# Residue replacements in a minibinder against a BetR domain protein

Target sequence: MNTRTDKAKLDFAQRLHKGMDLAGYPVRGRARVLSREFEISDKGAGKWLNGEAIPETSKIPHLAKFLKVNAEWLLTGIDNSNVEPKPLEEFSVDKLKNQDIQDLVESLIILEMKGKLSKNLIEAINAVIRLNQDL

Starting binder sequence: SSELMRQLEAFERKFKREGDELALDLAQRLKDALEAYEEGELSRNERKYARIQIQRYFVARAGQPIDPDFKQLNYELYKLFKSPQ

The target is a transcription regulator BetR N-terminal domain-containing protein from Acinetobacter, and the binder is a helical miniprotein of 85 residues. The site has two main parts. Target residues A23 to R36 form a loop and its flanking helices, rich in arginine. Target residues V105 to K114 lie on a helix that mixes hydrophobic and charged side chains, with a loop around L88 and F91 nearby.

Nothing here has been measured: all structures and effects on binding are a model's predictions. Each mutant is made from the best design so far, the incumbent, and compared with it. The first incumbent is the starting binder, which the model cannot place reliably on the target.

## 1. Positions 29 and 58

The binder receives R to A at position 29 in helix 2 and F to W at position 58 in helix 3. Neither old residue has assignable contacts. The mutant is predicted to be a worse binder than the incumbent. Its placement is also uncertain, so contacts cannot explain the loss.

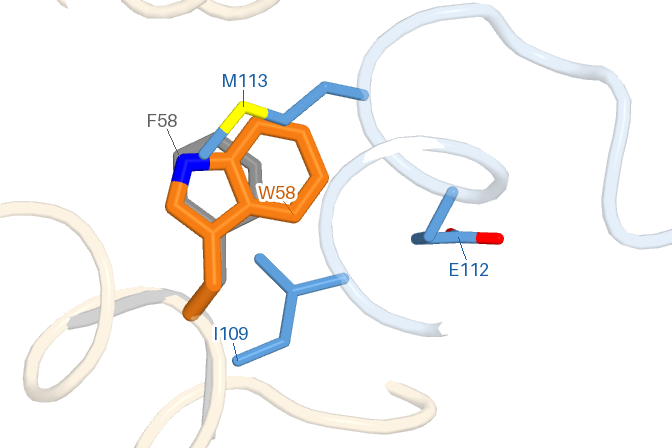
F to W at binder position 58 near target I109, E112 and M113, with the old binder overlaid on the new pose, the old side chain gray, the new one orange and target residues blue. In every panel, a dashed line is a polar contact in that particular model; some don't hold up in repeat predictions, and the text doesn't count them.

## 2. Positions 46 and 59

Helix 3 takes E to D at position 46 and V to I at position 59, both without known partners. Introducing the pair leaves predicted affinity about unchanged. Both replacements are conservative, and no dependable binding mode emerges.

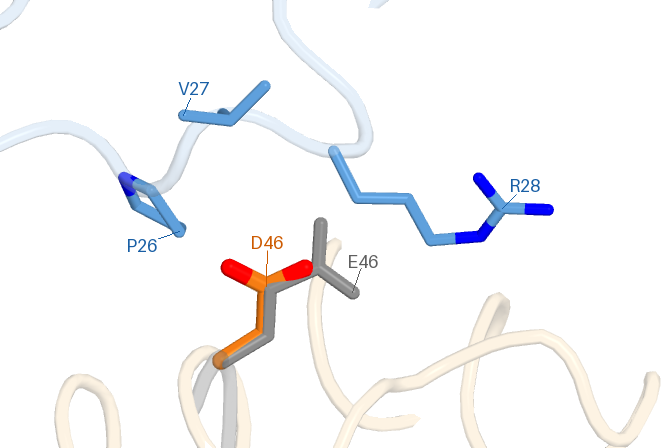
E to D at binder position 46 near target P26, V27 and R28, with the old binder overlaid on the new pose.

## 3. Position 59

V to I at position 59 now comes alone, enlarging a side chain whose contacts are undefined. It likely makes the binder neither tighter nor looser. One extra methylene does not settle where the binder sits.

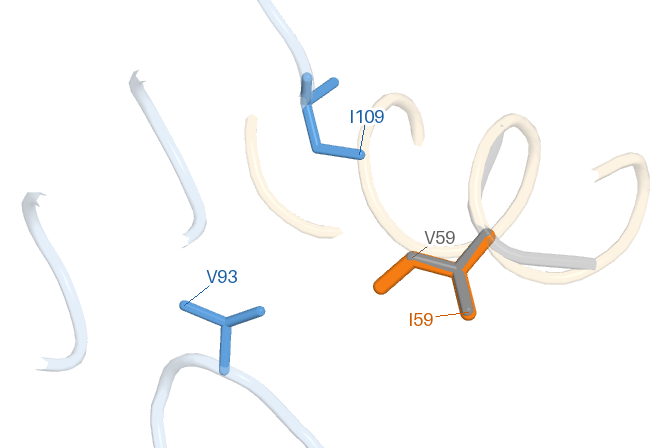
V to I at binder position 59 near target V93 and I109, with the old binder overlaid on the new pose.

## 4. Position 46

E to D at position 46, the other half of that pair, shortens the acid while keeping its charge. The mutant is modelled as about as good a binder as the incumbent, and its placement stays unresolved. The starting sequence remains the incumbent.

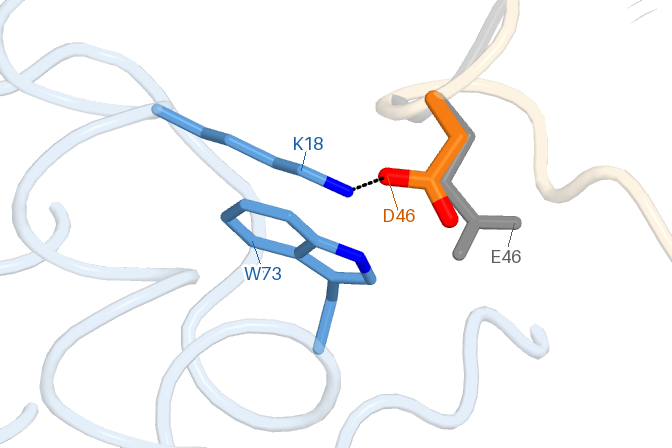
E to D at binder position 46 near target K18 and W73, with the old binder overlaid on the new pose.

## 5. Position 31

K to Q at position 31 removes a helix 2 charge with no assignable partner. Introducing it increases predicted affinity, and the mutant becomes the incumbent. The binder now has a defined pose, although its Q31 makes no consistent target contact. Losing a positive charge may ease repulsion from the target's arginines, particularly R32.

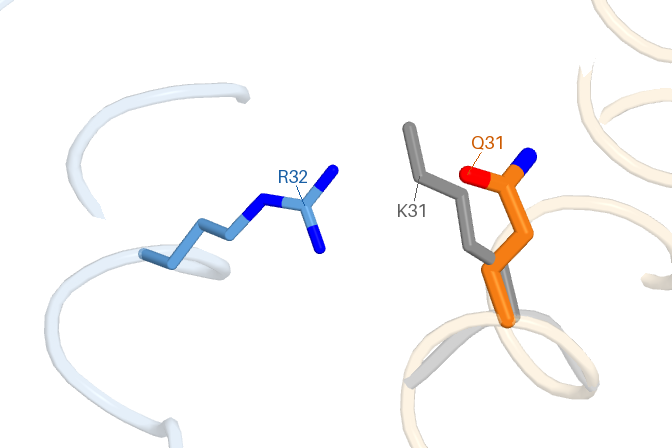
K to Q at binder position 31 near target R32, with the old binder overlaid on the new pose.

## 6. Positions 12 and 46

E to V at position 12, in helix 1, accompanies E to D at position 46. Binder E12 grazes target R36, while binder E46 rests against target P26 and hydrogen bonds to the backbone of V27. The pair likely makes the binder looser.

The pose becomes uncertain. Aspartate may fall short of the backbone, or valine may forfeit attraction to the arginine. Mutant 4 does not clear the aspartate, since its parent had no defined interface to lose.

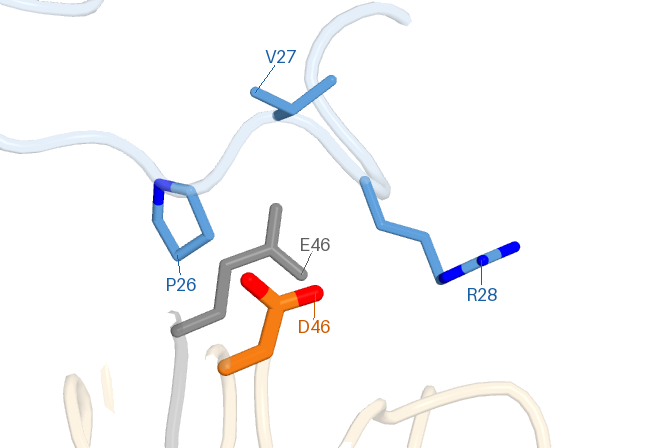
E to D at binder position 46 beside target P26, V27 and R28.

## 7. Positions 39 and 71

The replacements are E to Y at position 39 in helix 2 and K to W at position 71 in helix 4. Binder E39 forms a salt bridge with target R28, and binder K71 forms one with target E112 while lying against M113. The mutant is predicted to bind worse than the incumbent and cannot be placed reliably. Trading both charge pairs for bulky rings is a plausible cause.

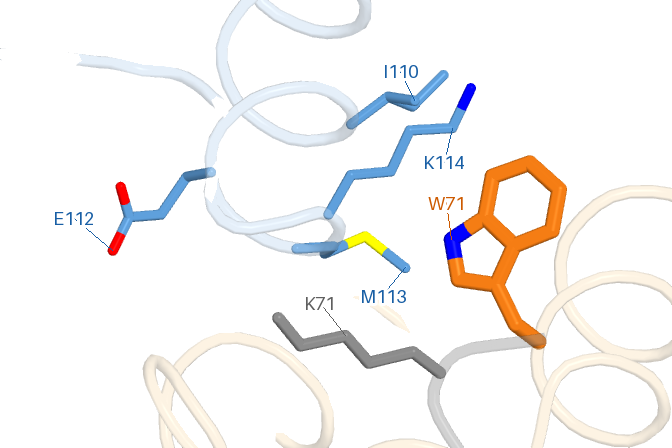
K to W at binder position 71 beside target I110, E112, M113 and K114.

## 8. Positions 39 and 75

E to D at position 39 shortens the partner of target R28. Y to S at position 75 removes a helix 4 ring that covers target I110, M113 and K114. Introducing both leaves computed affinity about the same, and neither is kept.

Binder D39 preserves the salt bridge, S75 touches only target M113, and binder R29 gains a hydrogen bond to target Y25. That gain may offset the reduced packing.

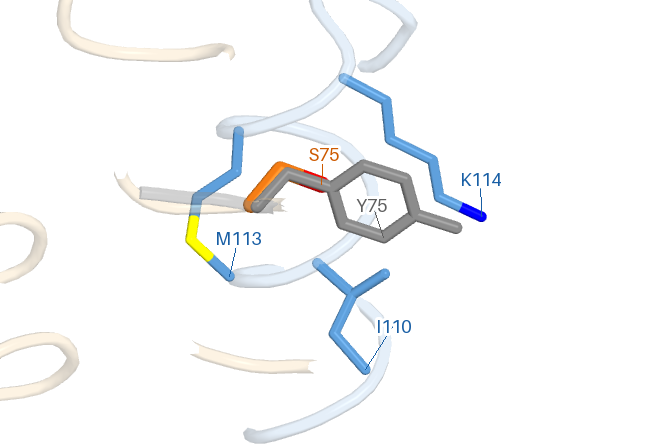
Y to S at binder position 75 beside target I110, M113 and K114.

## 9. Positions 28 and 58

Q to R at position 28, in helix 2, comes with F to Y at position 58. Binder Q28 leans on target R36, and binder F58 sits against target I109, E112 and M113. The pair likely makes the binder neither tighter nor looser, so the incumbent stays.

The tyrosine keeps the same neighbours. The new arginine still touches target R36 and adds a salt bridge to target E37, an attraction that repulsion between the two arginines may cancel.

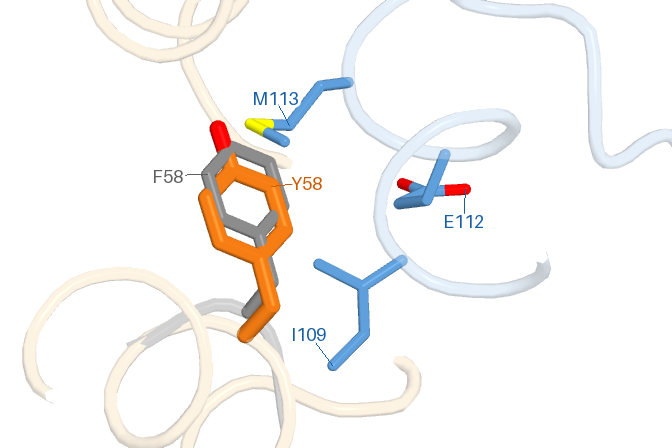
F to Y at binder position 58 beside target I109, E112 and M113.

## 10. Positions 56 and 71

R to E at position 56, in helix 3, is combined with K to Q at position 71. Binder R56 lies against target E90 in a salt bridge and hydrogen bonds to target S92 and the F91 backbone. Binder K71 engages target E112 and M113. The mutant is predicted to be a far worse binder than the incumbent.

No reliable pose remains. The glutamate would face another acid, and glutamine cannot form a salt bridge, so either replacement could contribute.

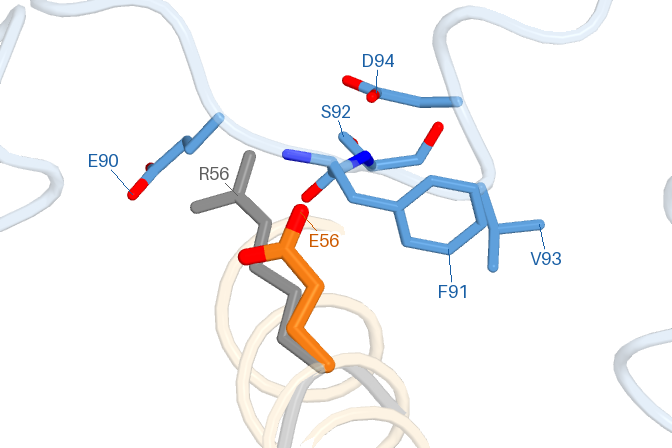
R to E at binder position 56 near target E90, F91 and S92, with the mutant overlaid on the earlier pose.

## 11. Positions 58 and 61

F to Y at position 58 returns alongside R to K at position 61, also in helix 3. Binder F58 contacts target I109, E112 and M113, whereas binder R61 has no lasting partner. Introducing the pair increases predicted affinity, and both pass into the incumbent.

Binder Y58 keeps those contacts, K61 has no regular contact either, and N74 now reaches target M113. A small adjustment of the helices may be responsible, but neither replacement can be credited alone.

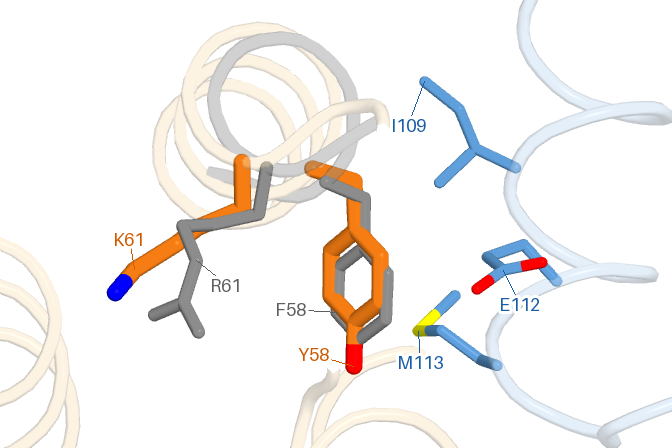
F to Y at binder position 58 and R to K at position 61, with target I109, E112 and M113.

## 12. Position 49

Y to W at position 49 enlarges a helix 3 ring that rests on target A23 and G24. It likely makes the binder much looser, and the model no longer settles on a pose. Alanine and glycine let a ring approach the backbone closely, perhaps leaving too little room for an indole.

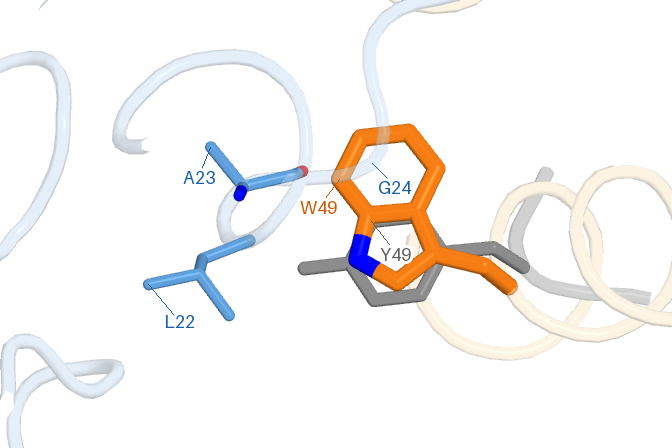
Y to W at binder position 49 beside target L22, A23 and G24.

## 13. Position 52

I to D at position 52 alters a helix 3 residue in contact with target D94. The mutant is computed to bind far worse than the incumbent, with no dependable placement. Loss of the isoleucine's packing is a likely cause, possibly compounded by repulsion between the aspartates.

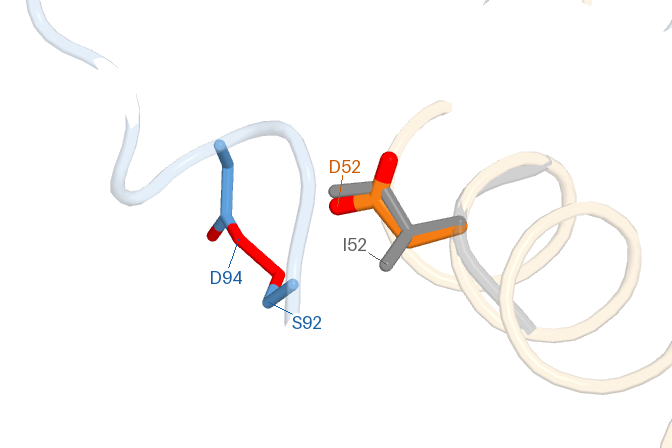
I to D at binder position 52 near target S92 and D94, with the mutant overlaid on the earlier pose.

## 14. Positions 42 and 52

L to R at position 42, in the loop before helix 3, joins I to L at position 52. The old residues touch target P26 and D94, respectively. Introducing both sharply decreases predicted affinity and leaves the pose unresolved. Arginine brings positive charge toward an already basic patch, and leucine branches differently from isoleucine. Either might spoil the fit.

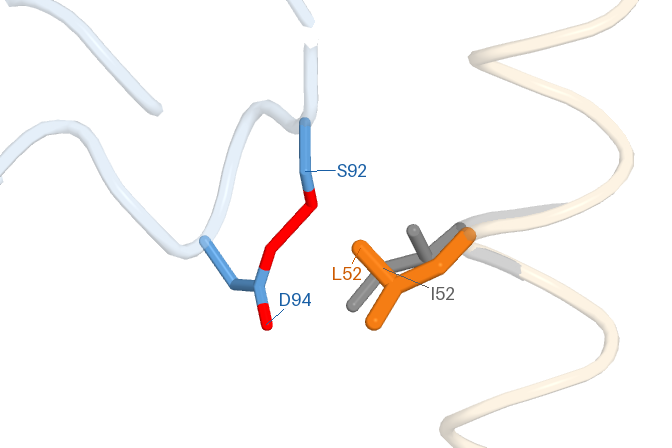
I to L at binder position 52 near target S92 and D94, with the mutant overlaid on the earlier pose.

## 15. Position 71

K to W at position 71 now comes alone, replacing the lysine that pairs with target E112 and lies along M113. It likely makes the binder far looser, and the placement becomes unreliable. This replacement is therefore enough for a predicted loss without the second change in mutant 7, probably through the missing charge, the added bulk or both.

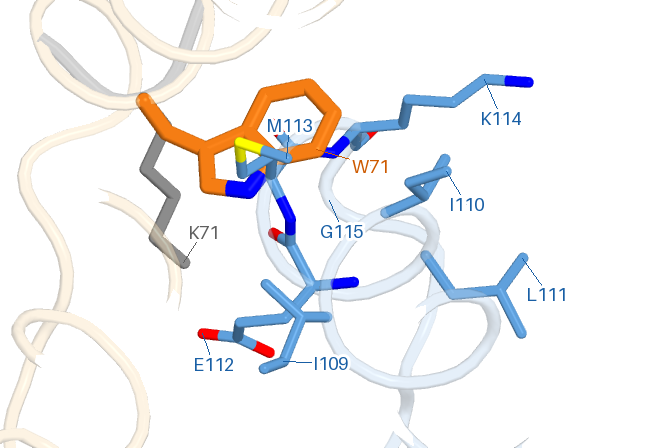
K to W at binder position 71 near target I109 through G115, with the mutant overlaid on the earlier pose.

## 16. Position 35

E to F at position 35 replaces a helix 2 glutamate that has no persistent target contact. The mutant is predicted to be a far better binder than the incumbent and takes its place.

Binder F35 settles against target R28, G29 and R32. Binder Q31 gains a hydrogen bond to target R32, binder E39 adds packing against target R28, and binder Y49 loses touch with target A23. Arginines offer flat guanidinium groups and aliphatic stems, while glycine leaves space, so a ring plausibly suits this spot better than an unpaired acid.

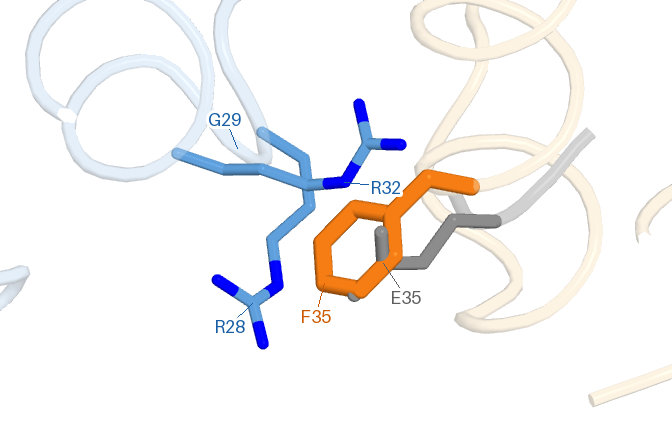
E to F at binder position 35 beside target R28, G29 and R32.

## 17. Position 33

A to S at position 33 adds a hydroxyl to a helix 2 residue that just brushes target P26. Introducing it leaves predicted affinity essentially unchanged, and it is not kept. Serine makes the same glancing contact, apparently finding nothing on the target for its hydroxyl.

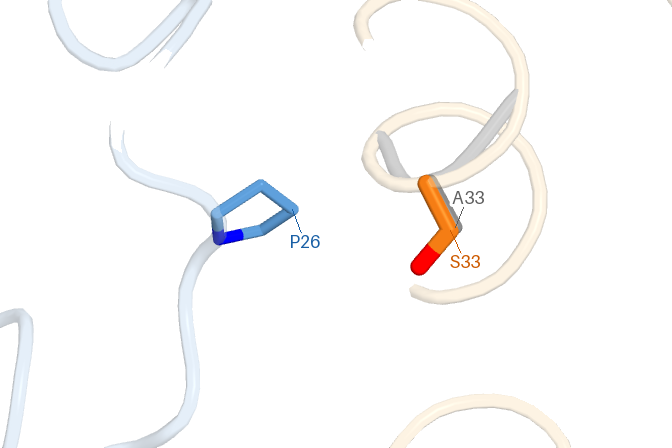
A to S at binder position 33 beside target P26.

## The resulting design

The best design overall is mutant 16: SSELMRQLEAFERKFKREGDELALDLAQRLQDALFAYEEGELSRNERKYARIQIQRYYVAKAGQPIDPDFKQLNYELYKLFKSPQ

It carries K to Q at position 31, E to F at position 35, F to Y at position 58 and R to K at position 61. It is predicted to bind far better than the start, through a confidently modelled interface.

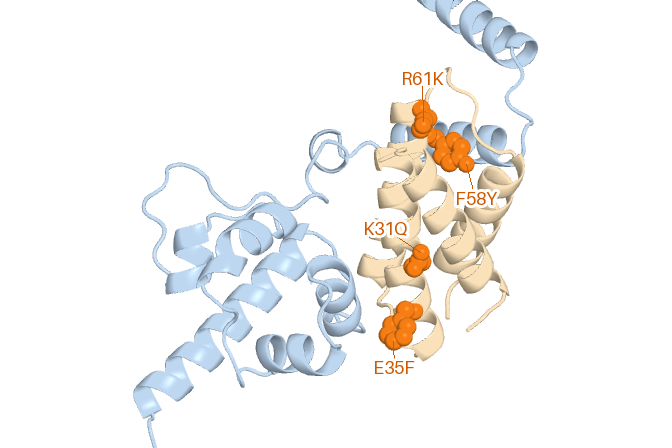
The whole final complex, with the target pale blue, the binder pale orange and side chains that differ from the start as orange spheres.

## What this target wants from a binder

At the target's arginine-rich patch, the predictions favor an aromatic ring surrounded by acidic and neutral polar side chains. Binder F35 supplies the ring, and neutral Q31 hydrogen bonds to target R32. Binder D32 pairs with target R32 and R36, and an acid at binder position 39 pairs with target R28. Binder L42, E46 and Y49 hold the target loop from G24 to V27.

On the target helix, the modelled interface combines aromatic packing with flanking lysines. Binder Y58, Y75 and Y78 cover target I109, I110 and M113, while binder K71 and K82 pair with target E112 and E106, respectively. The roles of binder D32, Y78 and K82 rest on modelled contacts alone, and Y75 may be replaceable.

The predictions disfavor lysine at binder position 31, tryptophan at 49 or 71, and aspartate at 52. With less certainty, because the replacements come in pairs, they also favor keeping binder L42 hydrophobic and R56 positive, although R56 touches only target L88 in the final model.